Scientist: Which surface of the target does this nanobody cover?

Colleague: It covers a patch of strands and loops, mixing hydrophobic and charged side chains, on a HipA N-terminal subdomain 1 domain-containing protein from Bacteroidota. All structures and binding changes here are computed, with none confirmed by measurement.

Scientist: The target sequence is: MLKSLKKIFSNTSLNNTNEKFNLSSSKEEHVFVLKYNNHLIGTLKYFNNEWVFYYSDWFKNQNEFRHLLEFPNKEKEYKTKELWPFFSNRIPSIKQPKMQVYLEENANKVNTVDLLEKFGTYSVNNPYKLELAL

The starting binder, our first parent sequence, is: QVQLVESGGGLVQPRGSLRLSCAASGFTSSIYLTSWYRQAPGKEREMVSTISRNGRNINYSDSVKGRFTISRDNAKNTVYLHMNSLKPEDTAVYYCNAVADRRDPWGQGTQVTVSS

Predicted starting complex, target first:
């Protein structure tokens, strides 16, 4: 159990971005929606070993709302191989007891998308709610 | 583009039932999530229920849990909201919304009125 988990976290903590957090099929599309007070702010996707974020049409049309710090251009589609801190900071470290309990119960099904679904809904650093849509 | 058309609204007595439909057309395979919202006069629009494309992720607002059921028929590209045990407080315009690839379209809305 812990050996397979250490392999997963070792890959995510070091230098190999191509296989980080990707224990599910890389051909499956995973989609999260970022919301505030029932408004869609943006969409976070994972597909083919790549994370994509873009703002919603509603948010782009809000001239008085400030952009998120990591995403200063409301019209841009952002792409990366490593999940941005805005989202990844929602996942507890492997050292926290709640993470260790979860990993012990789910060792064979642990990937970044599952961790983000389980732990990533709320953040202590911002009011935005993140929910898995697909 | 994706278009959404709601139907099934109407006047219903308290404790009655009603079934709303949200029919999608266009590039419906781009839809990730379909939701029902409602807006009563003088209130902000609020989420009622959501369903993912694969049907595995379903959510309800606390005000409707146990009374409303969301479902989808992928062959018809249609999402349903079955409303049971209706109350006067459920009176609102009900809107369908989709989160699709690069788009988040809304329908025009359908009126539900529960007599008091």
């Amino acid at each position: 159990m812990l050996k397979s988990l250490k392999k997963i976290f070792s890959n995510t903590s070091l230098n190999n971005t191509n296989e980080k957090f990707n224990l599910s099929s890389s051909k499956e599309e995973h989609v999260f929606v970022l919301k505030y007070n029932n408004h869609l702010i943006g969409t976070l996707k994972y597909f083919n070993n790549e994370w994509v974020f873009y703002y919603s049409d509603w948010f782009k049309n809000q001239n008085e709302f400030r952009h998120l710090l990591e995403f200063p251009n409301k019209e841009k589609e952002y792409k990366t191989k490593e999940l941005w801190p805005f989202f990844s900071n929602r996942i507890p470290s492997i050292k926290q007891p709640k993470m260790q309990v979860y990993l012990e119960e789910n060792a064979n099904k642990v990937n970044t998308v599952d961790l983000l679904e389980k732990f990533g809904t709320y953040s202590v650093n911002n009011p935005y709610k993140l929910e898995l849509a697909l | 583009q994706v278009q959404l058309v709601e139907s099934g609204g109407g006047l219903v007595q308290p404790r009655g039932s009603l079934r709303l439909s949200c029919a999608a057309s266009g590039f419906t395979s781009s839809i990730y999530l379909t939701s029902w919202y409602r807006q009563a006069p003088g209130k902000e629009r609020e989420m009622v229920s959501t369903i993912s494309r694969n049907g595995r992720n379903i959510n309800y607002s606390d005000s409707v849990k146990g009374r409303f059921t969301i479902s989808r028929d992928n062959a018809k590209n249609t999402v349903y909201l079955h409303m049971n045990s209706l109350k006067p407080e459920d009176t609102a315009v009900y809107y369908c919304n989709a989160v699709a690839d690069r788009r988040d379209p809304w329908g025009q809305g359908t009126q539900v009125t529960v007599s008091s």

What would you expect from the binder substitution D104Q?

Colleague: Expect stronger binding, probably. In CDR3, the aspartate rests on target L40 but sits near another negative charge, target D57. Glutamine removes that likely repulsion and hydrogen-bonds to the backbone of target N38 and L40. Binder R103 gains a salt bridge to target D57, while binder D101 loses one to target K45. D104Q is kept.

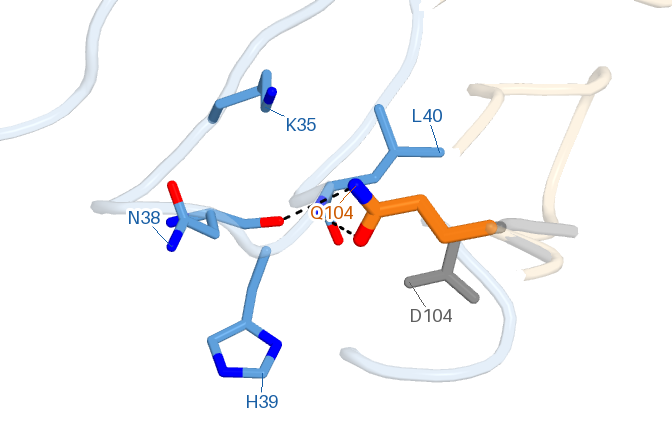
D104Q is shown near target N38, H39 and L40, with the old binder laid onto the new pose, the old side chain gray, the new orange and target residues blue. In every panel, a dashed line is a polar contact in that particular model; the discussion ignores those that don't recur across predictions.

Scientist: Does S52L with R102L reduce binding?

Colleague: Yes, the predicted drop is large. In the parent sequence, S52 in CDR2 touches target A133, while binder R102 lies against target Y54, pairs with target E77 and shares a backbone hydrogen bond with target D57. The variant has no reliable pose, and neither substitution can be blamed alone.

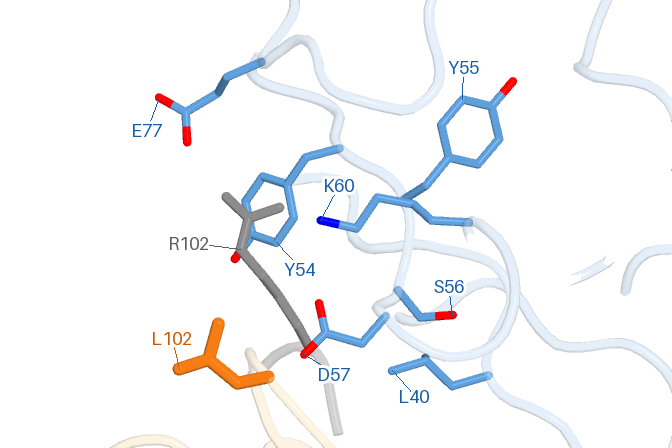
R102L is laid onto the earlier pose beside target Y54, D57 and E77.

Scientist: Does the R103N variant bind more tightly than the parent sequence?

Colleague: No, predicted binding is weaker. The short, neutral asparagine only grazes target L40 and D57, so losing this CDR3 arginine's salt bridge is the likely cost. Binder N59 also loses a hydrogen bond to target E131.

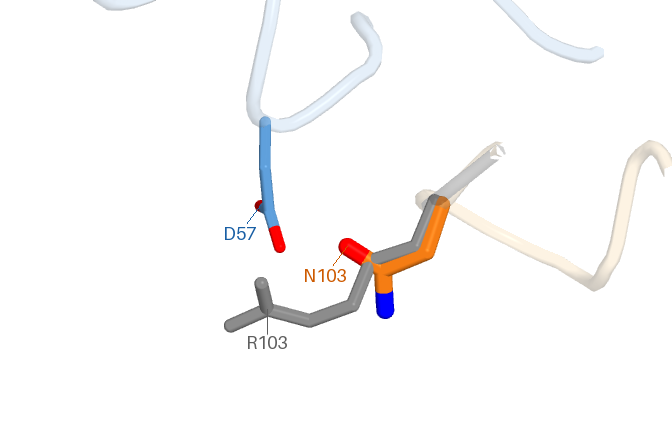
R103N is shown with target D57.

Scientist: What should I expect from Q104H?

Colleague: Expect much weaker binding. Histidine still touches target L40 but lacks glutamine's hydrogen bonds to the target backbone, perhaps because a ring cannot place its donors like a flexible amide. Binder R53 and N54 also lose their backbone bonds to target A133.

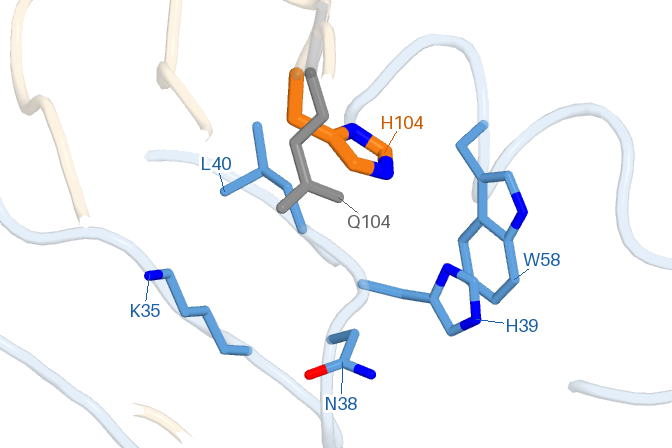
Q104H is shown near target N38, H39 and L40.

Scientist: Does D101V weaken binding?

Colleague: Yes, greatly, according to the prediction. This CDR3 aspartate hydrogen-bonds to target Y54, which valine's side chain cannot do. That may explain the loss, though the variant cannot be placed with confidence.

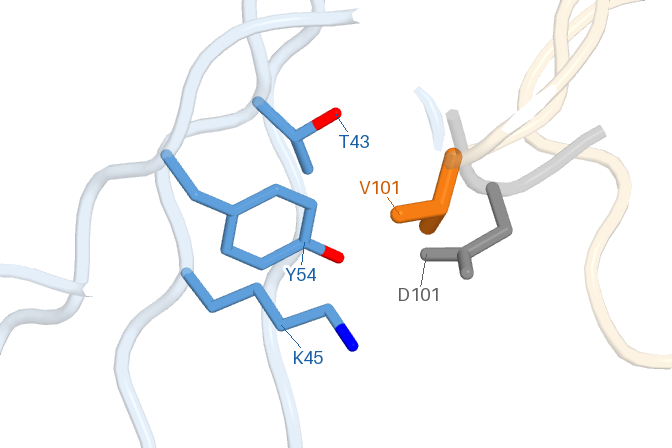
D101V is laid onto the earlier pose beside target T43, K45 and Y54.

Scientist: Is binding tighter with Y32W and S52T together?

Colleague: No, it is computed to be weaker. In CDR1, tyrosine lies against target V31 and V33 and hydrogen-bonds to target K45. Tryptophan touches target V31, T43 and K45 but loses that bond and the V33 contact. Threonine touches target A133 as serine does. The lost tyrosine contacts may matter, but the two effects cannot be separated.

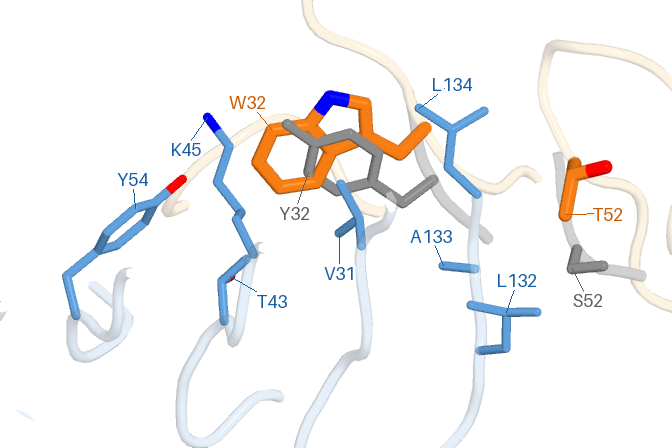
Y32W and S52T are shown with target V31, T43, K45 and A133.

Scientist: What would you expect from S52L with R102Q?

Colleague: Expect far weaker binding, with no trustworthy pose. Glutamine cannot replace arginine's salt bridge to target E77, and leucine may crowd target A133. Both variants containing S52L also replace binder R102, so the cause stays open.

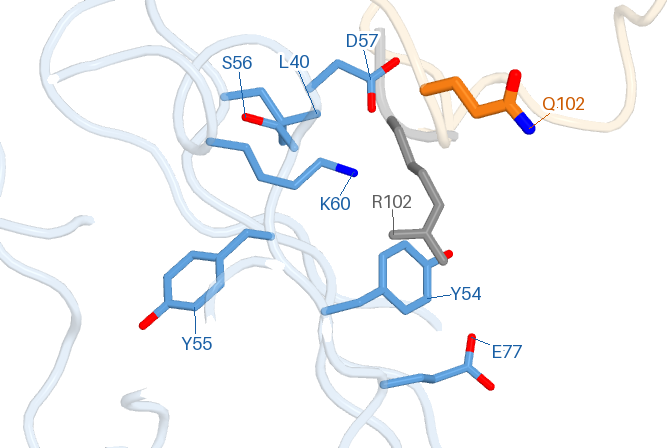
R102Q is laid onto the earlier pose near target Y54, D57 and E77.

Scientist: Does R53L with V99I reduce binding?

Colleague: No, predicted binding increases. In CDR2, leucine keeps arginine's backbone bond to target A133 and its contact with target L134. In CDR3, valine touches only target L40, whereas the larger isoleucine also reaches target V33 and K35. Fuller hydrophobic packing is a plausible reason, but the credit belongs to the pair. Both join the parent sequence.

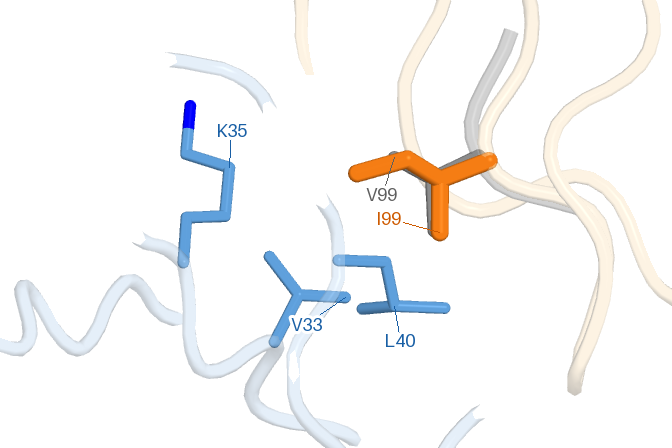
V99I is shown with target V33, K35 and L40.

Scientist: Does the L53Y variant bind more tightly than this parent sequence?

Colleague: No, modelled binding is weaker. Tyrosine only brushes target A133 and L134, and binder positions 53 and 54 both lose their backbone bonds to A133. The bulky ring may push CDR2 off this target strand.

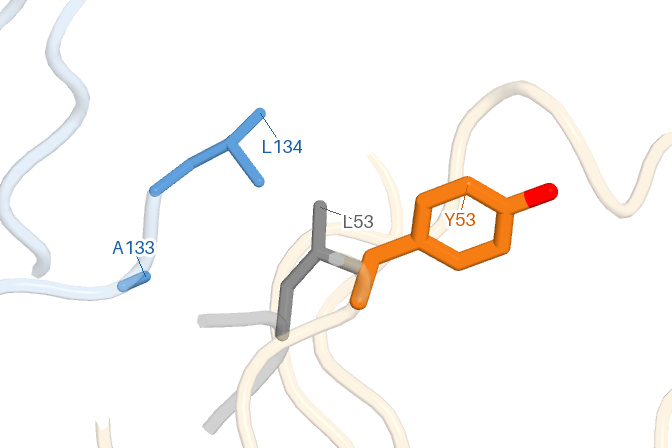
L53Y is shown beside target A133 and L134.

Scientist: What would Y32V with R102E do?

Colleague: Expect a large loss of binding. Valine lacks the hydroxyl for tyrosine's bond to target K45, and glutamate puts a negative charge where arginine pairs with target E77. Either could hurt, but the pose is too uncertain to tell.

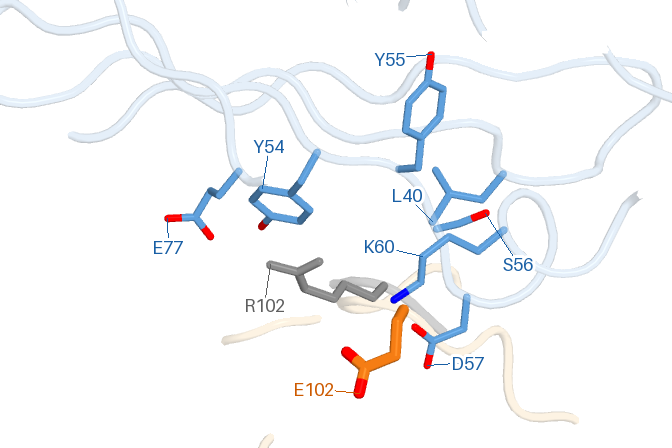
R102E is laid onto the earlier pose near target Y54, D57 and E77.

Scientist: Does Y32I with R102T reduce binding?

Colleague: Yes, the prediction is much weaker binding, without a dependable pose. These shorter, branched side chains can reproduce neither the hydrogen bond to target K45 nor the salt bridge to target E77. No charge is reversed here, which suggests that losing the original side chains is enough.

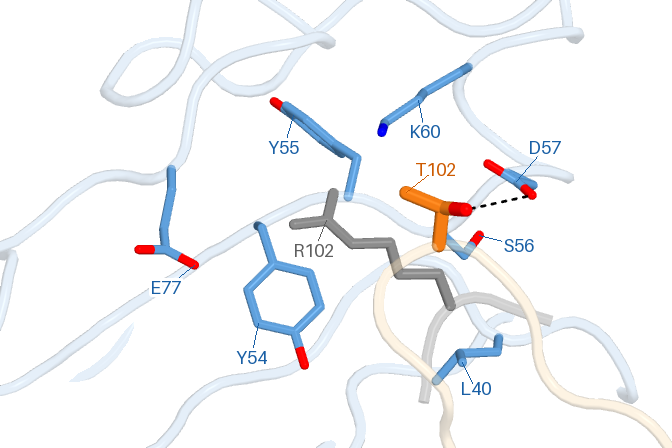
R102T is shown with target Y54, D57 and E77.

Scientist: Does the variant with N54S and R56M bind more tightly?

Colleague: No, computed binding is far weaker. Binder N54 shares a backbone bond with target A133 and nestles against target L134, while binder R56 forms a salt bridge with target E117. Neither replacement holds a steady contact, so CDR2 seems to lose two anchors at once.

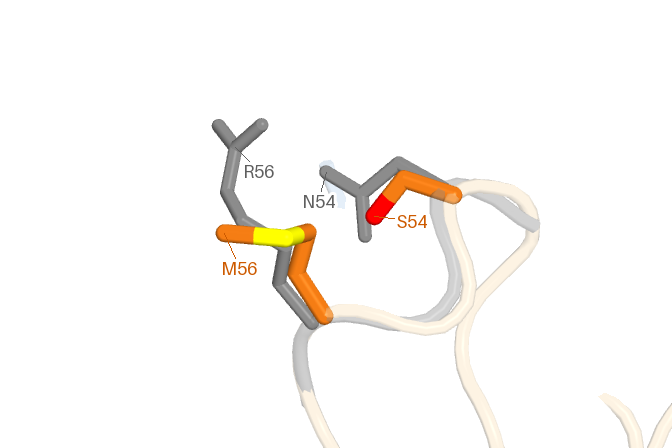
N54S and R56M are shown with the old binder laid onto the new pose and no target residue close enough to draw.

Scientist: What would you expect from L33F?

Colleague: Expect stronger binding. In CDR1, leucine touches only target K35, whereas phenylalanine spreads across target V33, E131, L132 and A133. Its broad ring probably covers these strands better, outweighing a lost hydrogen bond from binder N57 to target L132. L33F is carried forward.

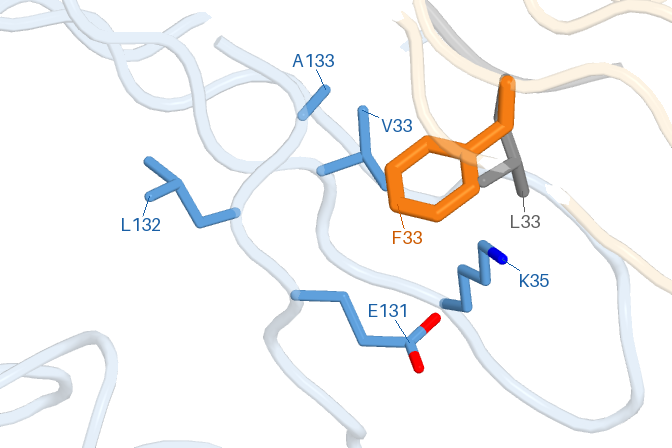
L33F is shown among target V33, K35, E131, L132 and A133.

Scientist: Does R102W reduce binding?

Colleague: Yes, it is predicted to. Tryptophan keeps the backbone bond to target D57 but leans on that residue instead of target Y54, and binder D101 loses a bond to target T43. Arginine has no salt bridge to target E77 in this parent sequence, so the shifted packing is the likelier cause.

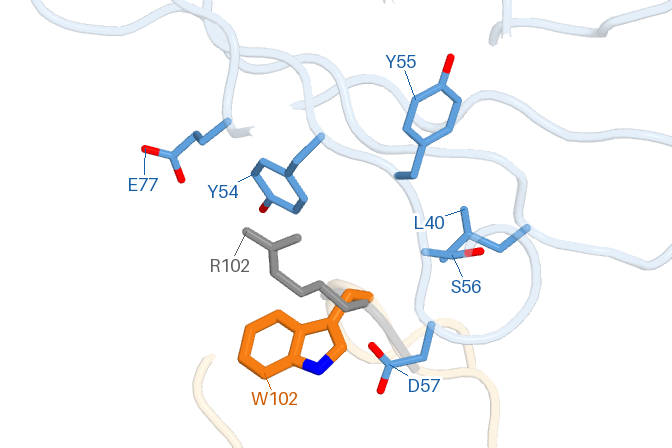
R102W is shown near target Y54, D57 and E77.

Scientist: Is the F33N variant tighter than the parent sequence?

Colleague: No, predicted binding is much weaker. Asparagine hydrogen-bonds to target E131 and the backbone of target L132, but of the ring's packing it retains only target A133. Binder D101 also loses contacts. The new polar bonds apparently cannot repay the lost hydrophobic cover.

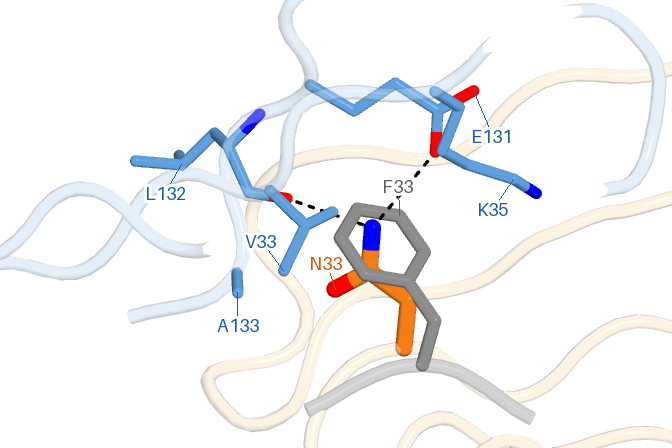
F33N is shown among target V33, E131, L132 and A133.

Scientist: What should I expect from N57D?

Colleague: Expect weaker binding, likely. This CDR2 asparagine only skims target E131 and L132. Aspartate has nearly the same shape but brings a negative charge close to target E131, suggesting repulsion.

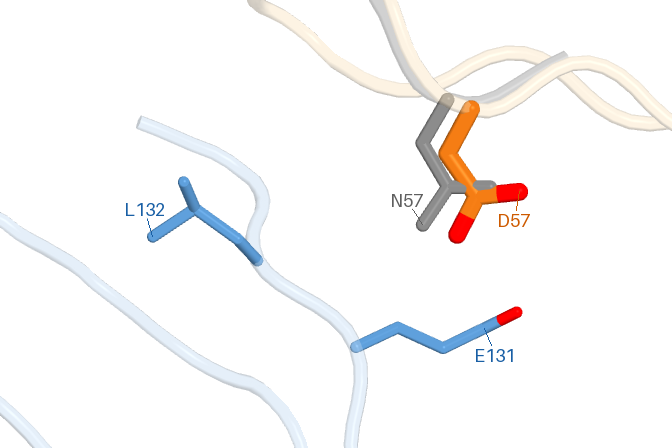
N57D is shown beside target E131 and L132.

Scientist: Which design comes out best overall?

Colleague: The one carrying L33F, R53L, V99I and D104Q, which is predicted to bind far better than the start and has a confidently modelled interface. Its sequence is: QVQLVESGGGLVQPRGSLRLSCAASGFTSSIYFTSWYRQAPGKEREMVSTISLNGRNINYSDSVKGRFTISRDNAKNTVYLHMNSLKPEDTAVYYCNAIADRRQPWGQGTQVTVSS

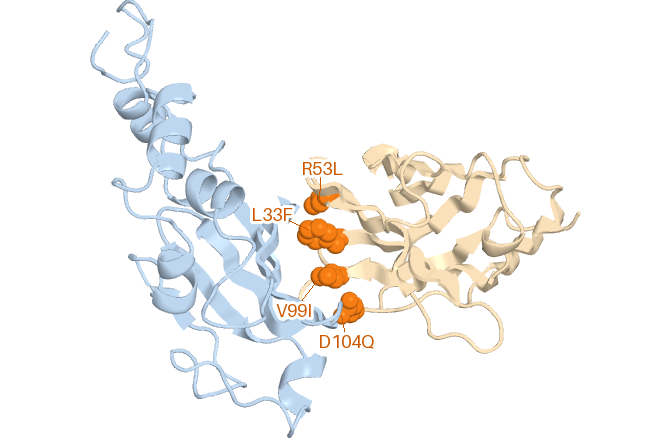
The final complex is shown with the target pale blue, the binder pale orange and side chains that differ from the start as orange spheres.

Scientist: So what does this target want from a binder?

Colleague: The predictions favor hydrophobic cover on its strands: an aromatic ring at binder position 33 over target V33 and A133, and, as a pair, aliphatic side chains at binder 53 and 99 against target L134 and L40. They also favor specific polar partners, with binder Q104 bonding to the backbone of target N38 and L40, binder R103 pairing with target D57, and binder D101 and R102 meeting target Y54. Binder Y32, S52, N54 and R56 look worth keeping, though that evidence comes only from paired substitutions.

They disfavor acidic side chains near target D57 or E131, a small polar residue at binder 33, and the rings tried at binder 53, 102 and 104. Extra bulk appears to help where it adds packing while preserving the backbone hydrogen bonds between CDR2 and target A133.